An antibody Fv against a DUF2093 domain-containing protein

The target, a DUF2093 domain-containing protein from Pseudomonadota: MLMSQSGRLARLHYLSGGFRQLSAGDHVVCAVSGQTIPLDMLRYWCAERQEAYATAEISVRRHLEGK

The starting Fv: VH: QVQLVQSGAEVKKPGSSVKVSCKASGGTDSNYLIHWVRQAPGQGLEWMGIILFSSDLKYYNQRFKGRVTITADESTSTAYMELSSLRSEDTAVYYCARTDKTGGLSLYIDVWGQGTLVTVSS VL: DIVMTQTPLSLSVTPGQPASISCRSSQSLVSPYLPTSLHWYLQKPGQSPQLLIYEVSKRASGVPDRFSGSGSGTDFTLKISRVEAEDVGVYYCMQLHKLPFTFGQGTKLEIK

Modelled complex:
């Protein structure tokens, strides 16, 4: 049984070593692919850009692009 | 006109470590990936890992299970690959290779180093 | 890991004749957001690999137009319309779609 309403987008503040949740929600969206990322599966982000990424591969490509 | 120049051949004993260097010259951009790829004698190419020069972003092929350490010194434009706990099957030519912004989203490698032969024998 | 399978592993060709090399991936390399990261490299005898074709079908600088690439999804092909003596070496396909990045086993091209 779900304890909270699924499908709600969270807002996060990203740091180099983790993130802080700013609003209620259970997922974020990959800035590049648009894929949904559950918060407990979120492992890749860029604090400088404040972006989340679905995979390591996307993170590598996005960091290579620079600003 | 970018060139990757690697350190010279090495002969090592089993159980020791080797550190191969890869110096980028002729380029001006500091934002690129360095891949490490090896090739055992008569065999195909095996990808070992990457490092992004402008940040400390790294990824390793898990086949090497923490035996590989990739580092970079941006001030000298030099990347390093260290392989520890060497075995005879680690005998190979080790290449560094580069993807810059033009290889961008597809990550194609456009420049390869000359290769460094590492021989592991007792 | 995505396994890249090349066929044939060895190819002996009379000069002037065409050659075709197949590369098949164990998973689709299609992305709705990114170009297909399937590239071809040639390693001539005694040399480092060099880029031949990138993003399935784009020729690298200086590569003759007798080389062409095609394919999508899991099936990719490199073609040489007329093989020349300088084409001898080992051809590798490589995927950079998903970590760890992987190469095919290589196809050795020889002159008959």
């Amino acid at each position: 049984m779900l304890m909270s309403q699924s499908g709600r987008l969270a807002r996060l503040h990203y740091l180099s070593g983790g993130f802080r949740q700013l609003s209620a929600g259970d997922h974020v969206v990959c800035a590049v692919s648009g894929q949904t990322i559950p918060l407990d599966m979120l492992r890749y982000w860029c604090a400088e850009r404040q972006e989340a990424y679905a995979t390591a591969e996307i993170s590598v490509r996005r960091h290579l692009e620079g600003k | 006109q970018v060139q990757l120049v690697q350190s010279g051949a090495e002969v090592k004993k089993p159980g020791s470590s080797v550190k191969v260097s890869c110096k980028a010259s002729g380029g001006t951009d500091s934002n690129y990936l360095i891949h490490w790829v090896r090739q055992a004698p008569g065999q195909g190419l095996e990808w070992m890992g990457i490092i992004l020069f402008s940040s400390d972003l790294k990824y390793y092929n898990q086949r090497f299970k923490g035996r590989v350490t990739i580092t970079a010194d941006e001030s000298t434009s030099t990347a390093y690959m260290e392989l520890s706990s060497l075995r005879s099957e680690d005998t190979a030519v080790y290449y560094c290779a580069r993807t810059d912004k033009t290889g961008g989203l597809s990550l194609y490698i456009d420049v390869w180093g000359q290769g460094t032969l590492v021989t592991v024998s007792s | 890991d995505i396994v890249m399978t090349q066929t044939p592993l060895s190819l002996s060709v009379t000069p002037g004749q065409p050659a075709s090399i197949s590369c098949r991936s164990s998973q689709s390399l299609v992305s709705p957001y990114l170009p297909t990261s399937l590239h071809w490299y040639l390693q001539k005898p005694g040399q480092s690999p060099q880029l031949l074709i990138y993003e399935v079908s784009k020729r690298a600088s200086g590569v003759p137009d007798r080389f062409s690439g095609s394919g999508s999804g899991t099936d990719f092909t490199l073609k040489i319309s007329r093989v020349e003596a300088e084409d001898v070496g080992v051809y590798y396909c490589m995927q950079l779609h998903k970590l760890p990045f992987t190469f095919g086993q290589g196809t050795k091209l020889e002159i008959k």

The site centres on a target helix running from Ala56 to Leu64, with loops nearby. At the start, VH side chains cover its Val60, His63 and Leu64, while VH and VL together surround its Arg61. Binder residues always carry the label VH or VL, and unlabelled residues belong to the target. Numbering is sequential along each chain and follows no antibody scheme.

All structures and effects come from computational assessment of the interface, not from experiment. Each variant is compared with the parent sequence, meaning the best design up to that point.

1. VH G103R, in CDR-H3, is predicted to be deleterious. The glycine makes no persistent contact with the target, and the arginine variant cannot be placed with confidence, so contacts do not explain the result. A long, positively charged side chain may suit this loop poorly.

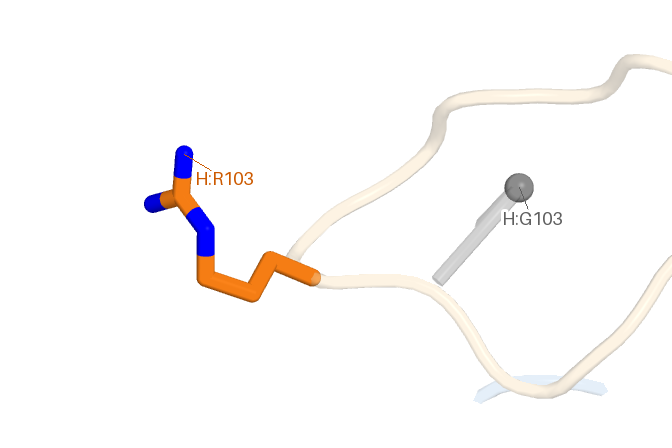
VH G103R on the parent's pose, with the old residue gray and the new one orange; target residues, blue in other close-ups, are too distant to appear. Only one of the repeated predictions is pictured each time, with dashes for its possible hydrogen bonds; only those that persist from model to model count as bonds in the text.

2. With VH Y32K and VL Y33L together, predicted affinity falls. In the parent sequence, VH Tyr32 in CDR-H1 only grazes Leu64, while VL Tyr33 in CDR-L1 rests against the target's loop residue Ser33. The variant has no reliable pose, and the loss of either aromatic ring, or the added charge, could be responsible.

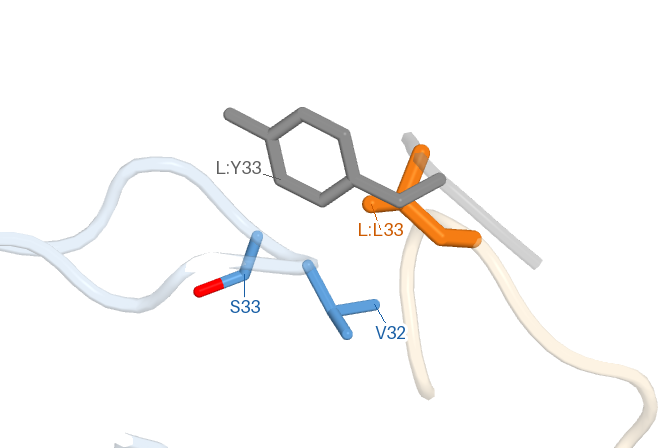
VL Y33L beside target Val32 and Ser33.

3. Pairing VH L33R with VH L105W lowers predicted affinity. VH Leu33 in CDR-H1 covers Val60 and Leu64, and VH Leu105 in CDR-H3 hydrogen-bonds to Arg61 through its main chain. The new contacts are uncertain. Arginine would bring charge to a nonpolar patch and tryptophan could crowd the loop, but their effects cannot be separated.

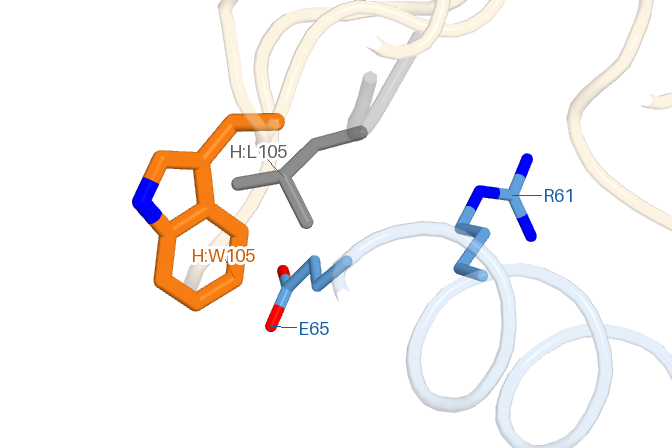
VH L105W superposed on the parent's pose, with target Arg61 and Glu65.

4. The CDR-L3 substitution VL L99A is predicted to be deleterious. The leucine lies against Ala56 and Glu57, and its backbone forms a hydrogen bond with Glu57. No dependable complex emerges for the variant. Since alanine could still offer that backbone bond, lost side-chain packing is the likelier cause.

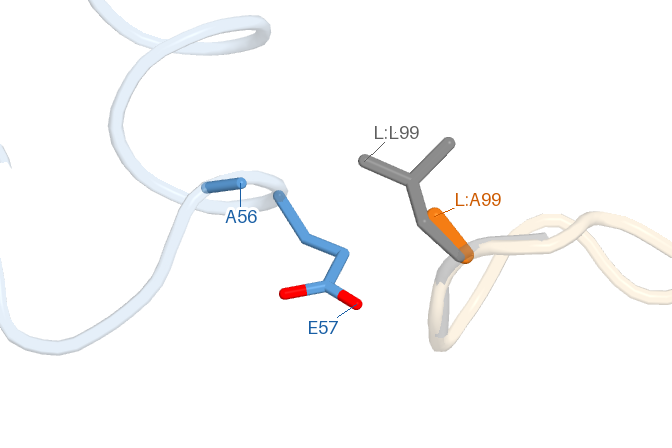
VL L99A on the parent's pose, next to target Ala56 and Glu57.

5. Predicted affinity falls when VH L105Y accompanies VH L107Q. Both CDR-H3 leucines engage Arg61, VH Leu105 by a backbone hydrogen bond and VH Leu107 by packing. Arginine offers a hydrocarbon stem and a flat face that may suit leucine better than glutamine. The variant's placement is unresolved, however, and the tyrosine may be equally to blame.

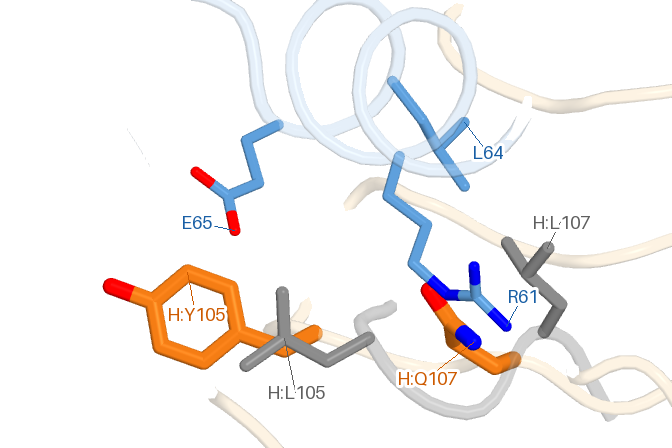
VH L105Y and VH L107Q overlaid on the parent's pose, with target Arg61, Leu64 and Glu65.

6. The combination of VH K101G and VL K98H is predicted to be neutral, and the parent sequence stays. Both lysines are peripheral: VH Lys101 brushes Leu64 and Glu65, and VL Lys98 just reaches Glu57. Such light contact is consistent with tolerance, although the variant gives no trustworthy pose to confirm this.

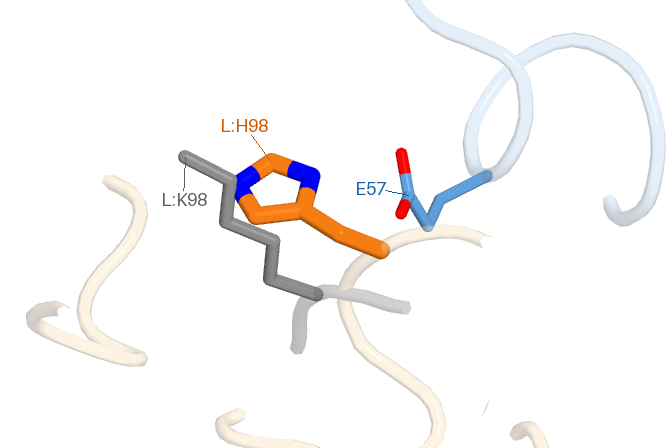
VL K98H near target Glu57.

7. VH N31D, in CDR-H1, reduces predicted affinity. The asparagine hydrogen-bonds to the backbone of Leu64, whereas the aspartate's contacts cannot be assigned. The C-terminal end of a helix exposes carbonyl oxygens, and here Glu65 follows directly, so a carboxylate may be repelled.

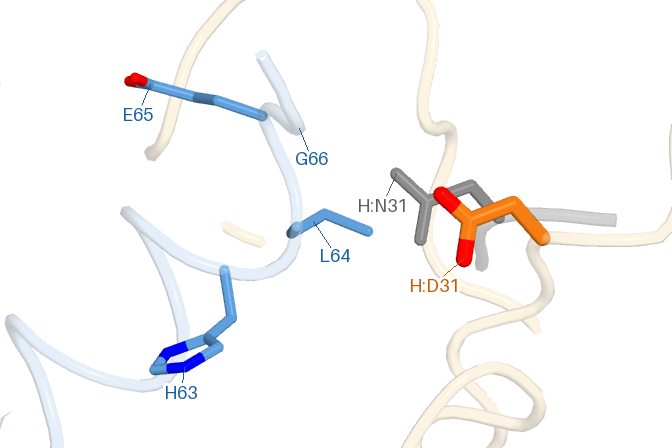
VH N31D on the parent's pose, with target His63, Leu64, Glu65 and Gly66.

8. Together, VH N31S and VH Y59N are predicted to be deleterious. They replace the asparagine bonded to the Leu64 backbone and the CDR-H2 tyrosine that leans on Ala56. Both new side chains are shorter and may fail to reach their partners. The variant's pose is uncertain, and neither substitution can be singled out.

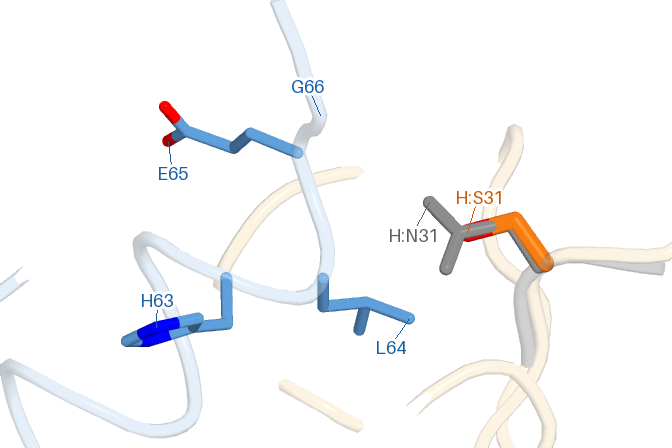
VH N31S superposed on the parent's pose, alongside target His63 through Gly66.

9. With VH L52N, predicted affinity falls. This CDR-H2 leucine sits against His63 and Leu64, and the variant finds no well-defined position on the target. Asparagine is similar in size but polar, which suggests that this part of the helix prefers a hydrocarbon partner.

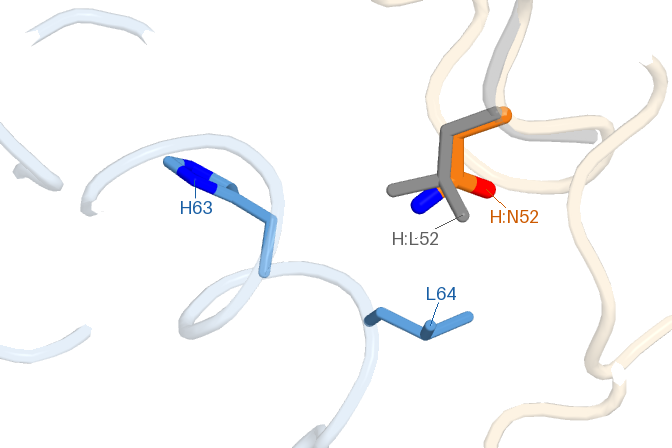
VH L52N on the parent's pose, facing target His63 and Leu64.

10. The variant carrying VH L33W and VH T99F has lower predicted affinity. In the parent sequence, VH Leu33 fits against Val60 and Leu64, while VH Thr99 in CDR-H3 lightly touches Leu64. Aromatic rings at both positions may overfill the space around Leu64, though no reliable structure shows which, if either, clashes.

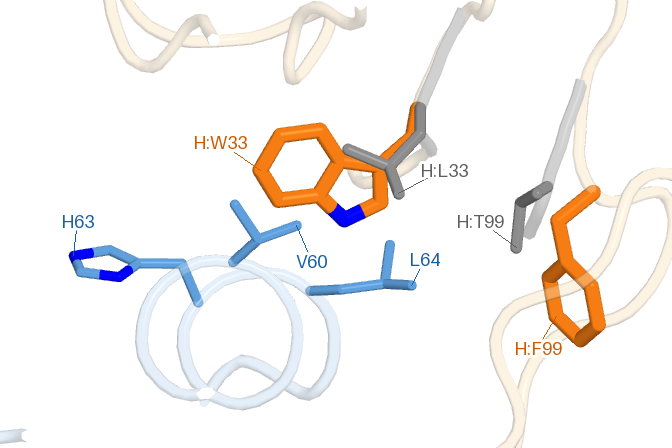
VH L33W and VH T99F overlaid on the parent's pose, with target Val60, His63 and Leu64.

11. VH G103T is predicted to be strongly beneficial, and this variant becomes the parent sequence. Neither glycine nor threonine holds a steady contact with the target, so the changes appear elsewhere. VH Asn31 gains a hydrogen bond to the His63 backbone, VH Thr99 settles against Leu64, and VH Leu105 packs against Arg61. Packing is lost between VH Leu52 and Leu64 and between VL Leu99 and Ala56. A small, β-branched residue may restrain CDR-H3 in a useful shape that neither flexible glycine nor long, charged arginine supports.

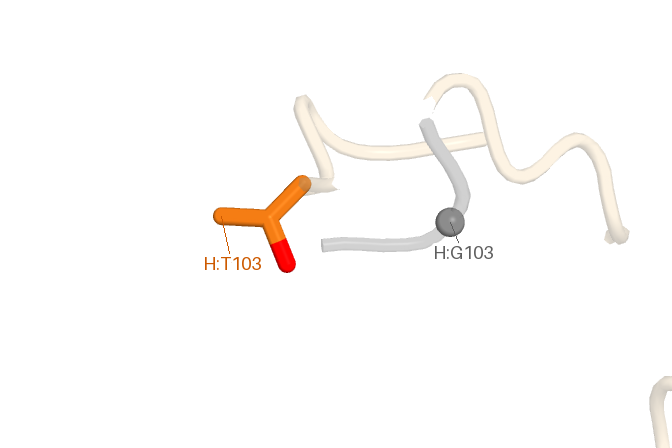
VH G103T with the old binder laid onto the new pose, and no target residue near enough to draw.

12. Predicted affinity rises with VH D100P, which is carried forward. Aspartate and proline alike only skim Leu64, so direct contact does not account for the gain. Proline restricts backbone rotation and may help preorganize CDR-H3. Removing a negative charge could also contribute.

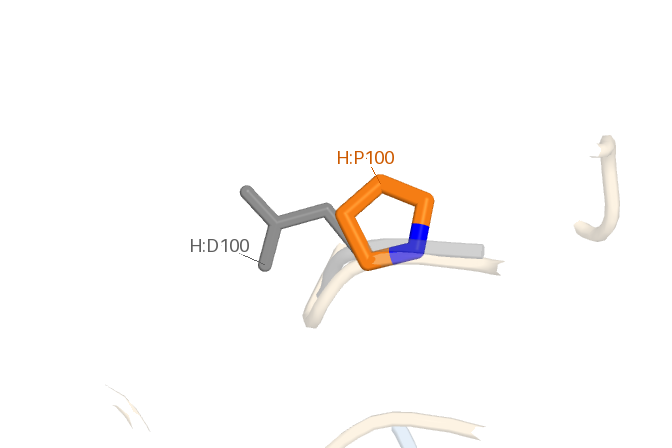
VH D100P, with no target residue close enough to be shown.

13. Combining VH L57Q with VL L99R is predicted to be strongly deleterious. In the parent sequence, VH Leu57 in CDR-H2 lies on His63, and VL Leu99 meets Glu57 through packing and a backbone hydrogen bond. Arginine might in principle pair with Glu57, but no credible pose supports this. Loss of nonpolar packing at either end of the helix could explain the fall.

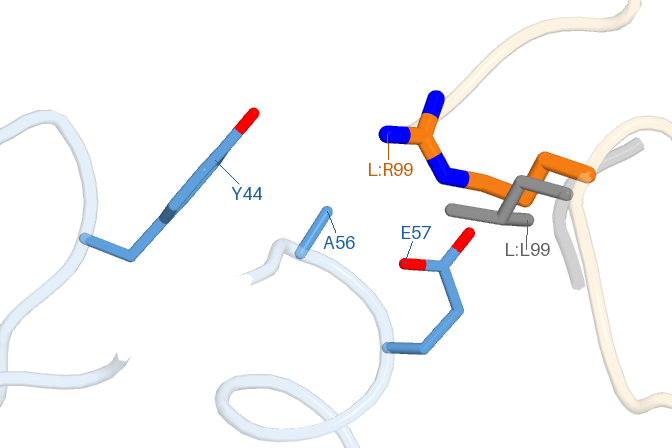
VL L99R on the parent's pose, with target Tyr44, Ala56 and Glu57.

14. With VH T102D and VH L105T, predicted affinity falls sharply. In the parent sequence, VH Leu105 packs against Arg61, Arg62 and Glu65, and its backbone bonds to Arg61 and Glu65. In the variant the pose shifts, and VH Thr105 merely grazes Ser16 and His63. VH Asp102 lacks the light contact that threonine makes with Leu64 and Glu65. Also lost are the bond from VH Asn31 to His63 and the packing of VH Tyr59 on Ala56 and VH Thr99 on Leu64. Removing the leucine is a plausible cause, but the new charge may share responsibility.

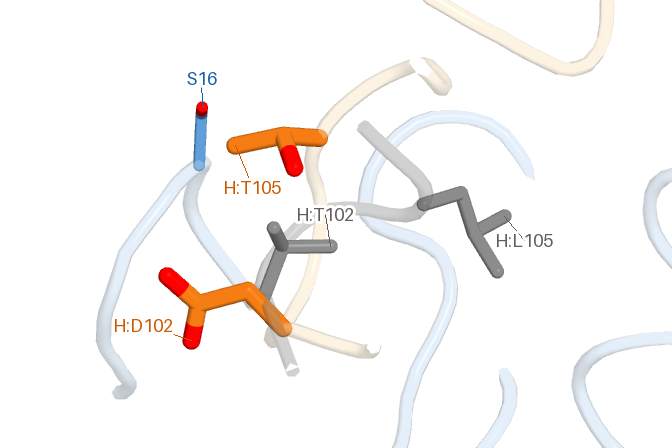
VH L105T and VH T102D with target Ser16, the old binder laid onto the new pose.

15. VH L105K alone is predicted to be strongly deleterious. The leucine's broad contact with Arg61, Arg62 and Glu65 shrinks to a glancing touch on Arg61. Hydrogen bonds from the VH Gly104 backbone to Glu65 and from VL Ser37 to Arg61 disappear, as does packing of VH Thr99 on Leu64. Renewed contacts of VH Leu52 with Leu64 and VL Leu99 with Ala56 do not compensate. Lysine's positive charge is probably unwelcome beside the target's arginines.

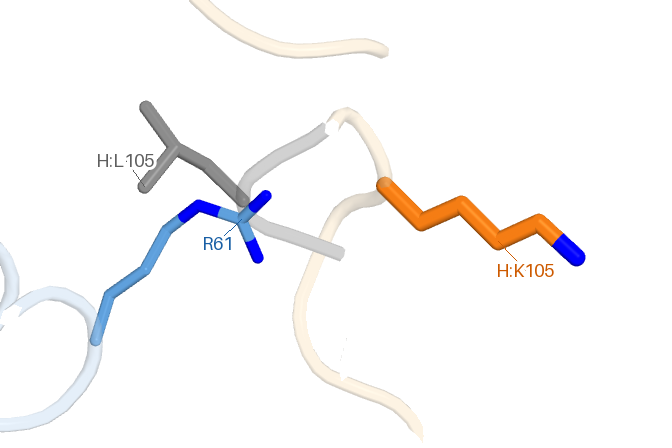
VH L105K beside target Arg61, the old binder laid onto the new pose.

16. VH N31Y leaves predicted affinity essentially unchanged and is not retained. The asparagine's hydrogen bonds to the His63 and Leu64 backbone give way to faint tyrosine contacts with Glu48, His63 and Leu64. These bonds thus appear dispensable in this parent sequence, which suggests that the earlier penalty for aspartate owes more to charge than to a lost bond.

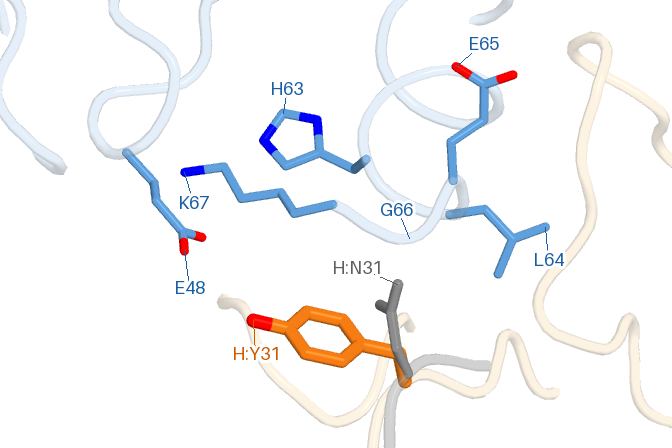
VH N31Y with target Glu48 and His63 through Lys67.

17. VH S54Y together with VL L34F is predicted to be beneficial, and both are kept. Neither serine nor tyrosine at VH position 54 makes a lasting target contact. VL Phe34 packs against Arg61, as the leucine does, while VH Asn31 loses its bond to the Leu64 backbone. An aromatic ring can form a cation–π interaction with arginine, a reasonable explanation, but neither substitution is tested alone.

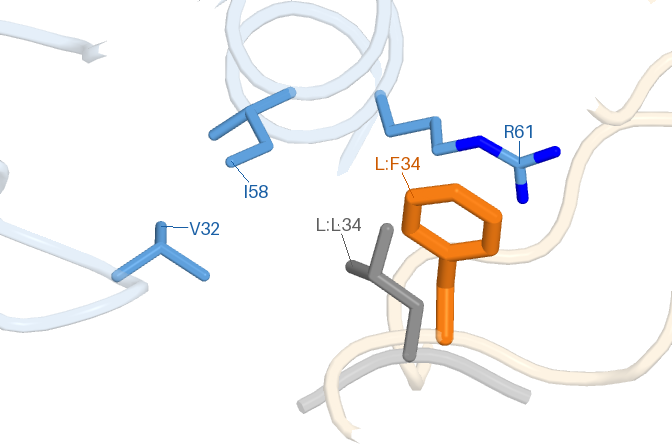
VL L34F among target Val32, Ile58 and Arg61.

The best design of the series carries VH S54Y, VH D100P, VH G103T and VL L34F. Its interface is modelled with confidence, and its predicted affinity is far above that of the starting Fv.

Its sequence: VH: QVQLVQSGAEVKKPGSSVKVSCKASGGTDSNYLIHWVRQAPGQGLEWMGIILFYSDLKYYNQRFKGRVTITADESTSTAYMELSSLRSEDTAVYYCARTPKTTGLSLYIDVWGQGTLVTVSS VL: DIVMTQTPLSLSVTPGQPASISCRSSQSLVSPYFPTSLHWYLQKPGQSPQLLIYEVSKRASGVPDRFSGSGSGTDFTLKISRVEAEDVGVYYCMQLHKLPFTFGQGTKLEIK

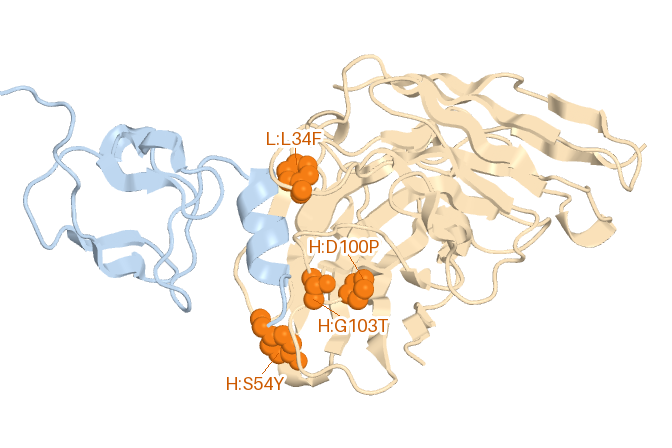
The whole final complex, with the target pale blue, the binder pale orange and the side chains that differ from the start as orange spheres.

The predictions favor a binder that encloses Arg61 with uncharged groups. VH Leu105, VH Leu107 and VL Phe34 supply nonpolar or aromatic surfaces, while VL Ser37 and the backbones of VL Leu96 and VH Leu105 supply hydrogen bonds.

Along the rest of the helix, they favor mostly medium-sized hydrophobic side chains. VH Leu33, VH Ile50, VH Leu52 and VH Leu57 cover the patch formed by Val60, His63 and Leu64, and VL Leu99 lies against Glu57. At the edges, VH Tyr59 spans Tyr44, Ala56 and Val60, and VL Tyr33 meets Ser33. Single substitutions support leucine most directly at VH 52, VH 105 and VL 99. Within CDR-H3, proline at VH 100 and threonine at VH 103 are favored despite little or no target contact, probably because they shape the loop.

The predictions argue against shortening the contact leucines or making them polar or charged, against arginine at VH 103, and against paired bulky rings at VH 33 and VH 99. At VH 31, beside the end of the helix, they accept asparagine or tyrosine but disfavor aspartate.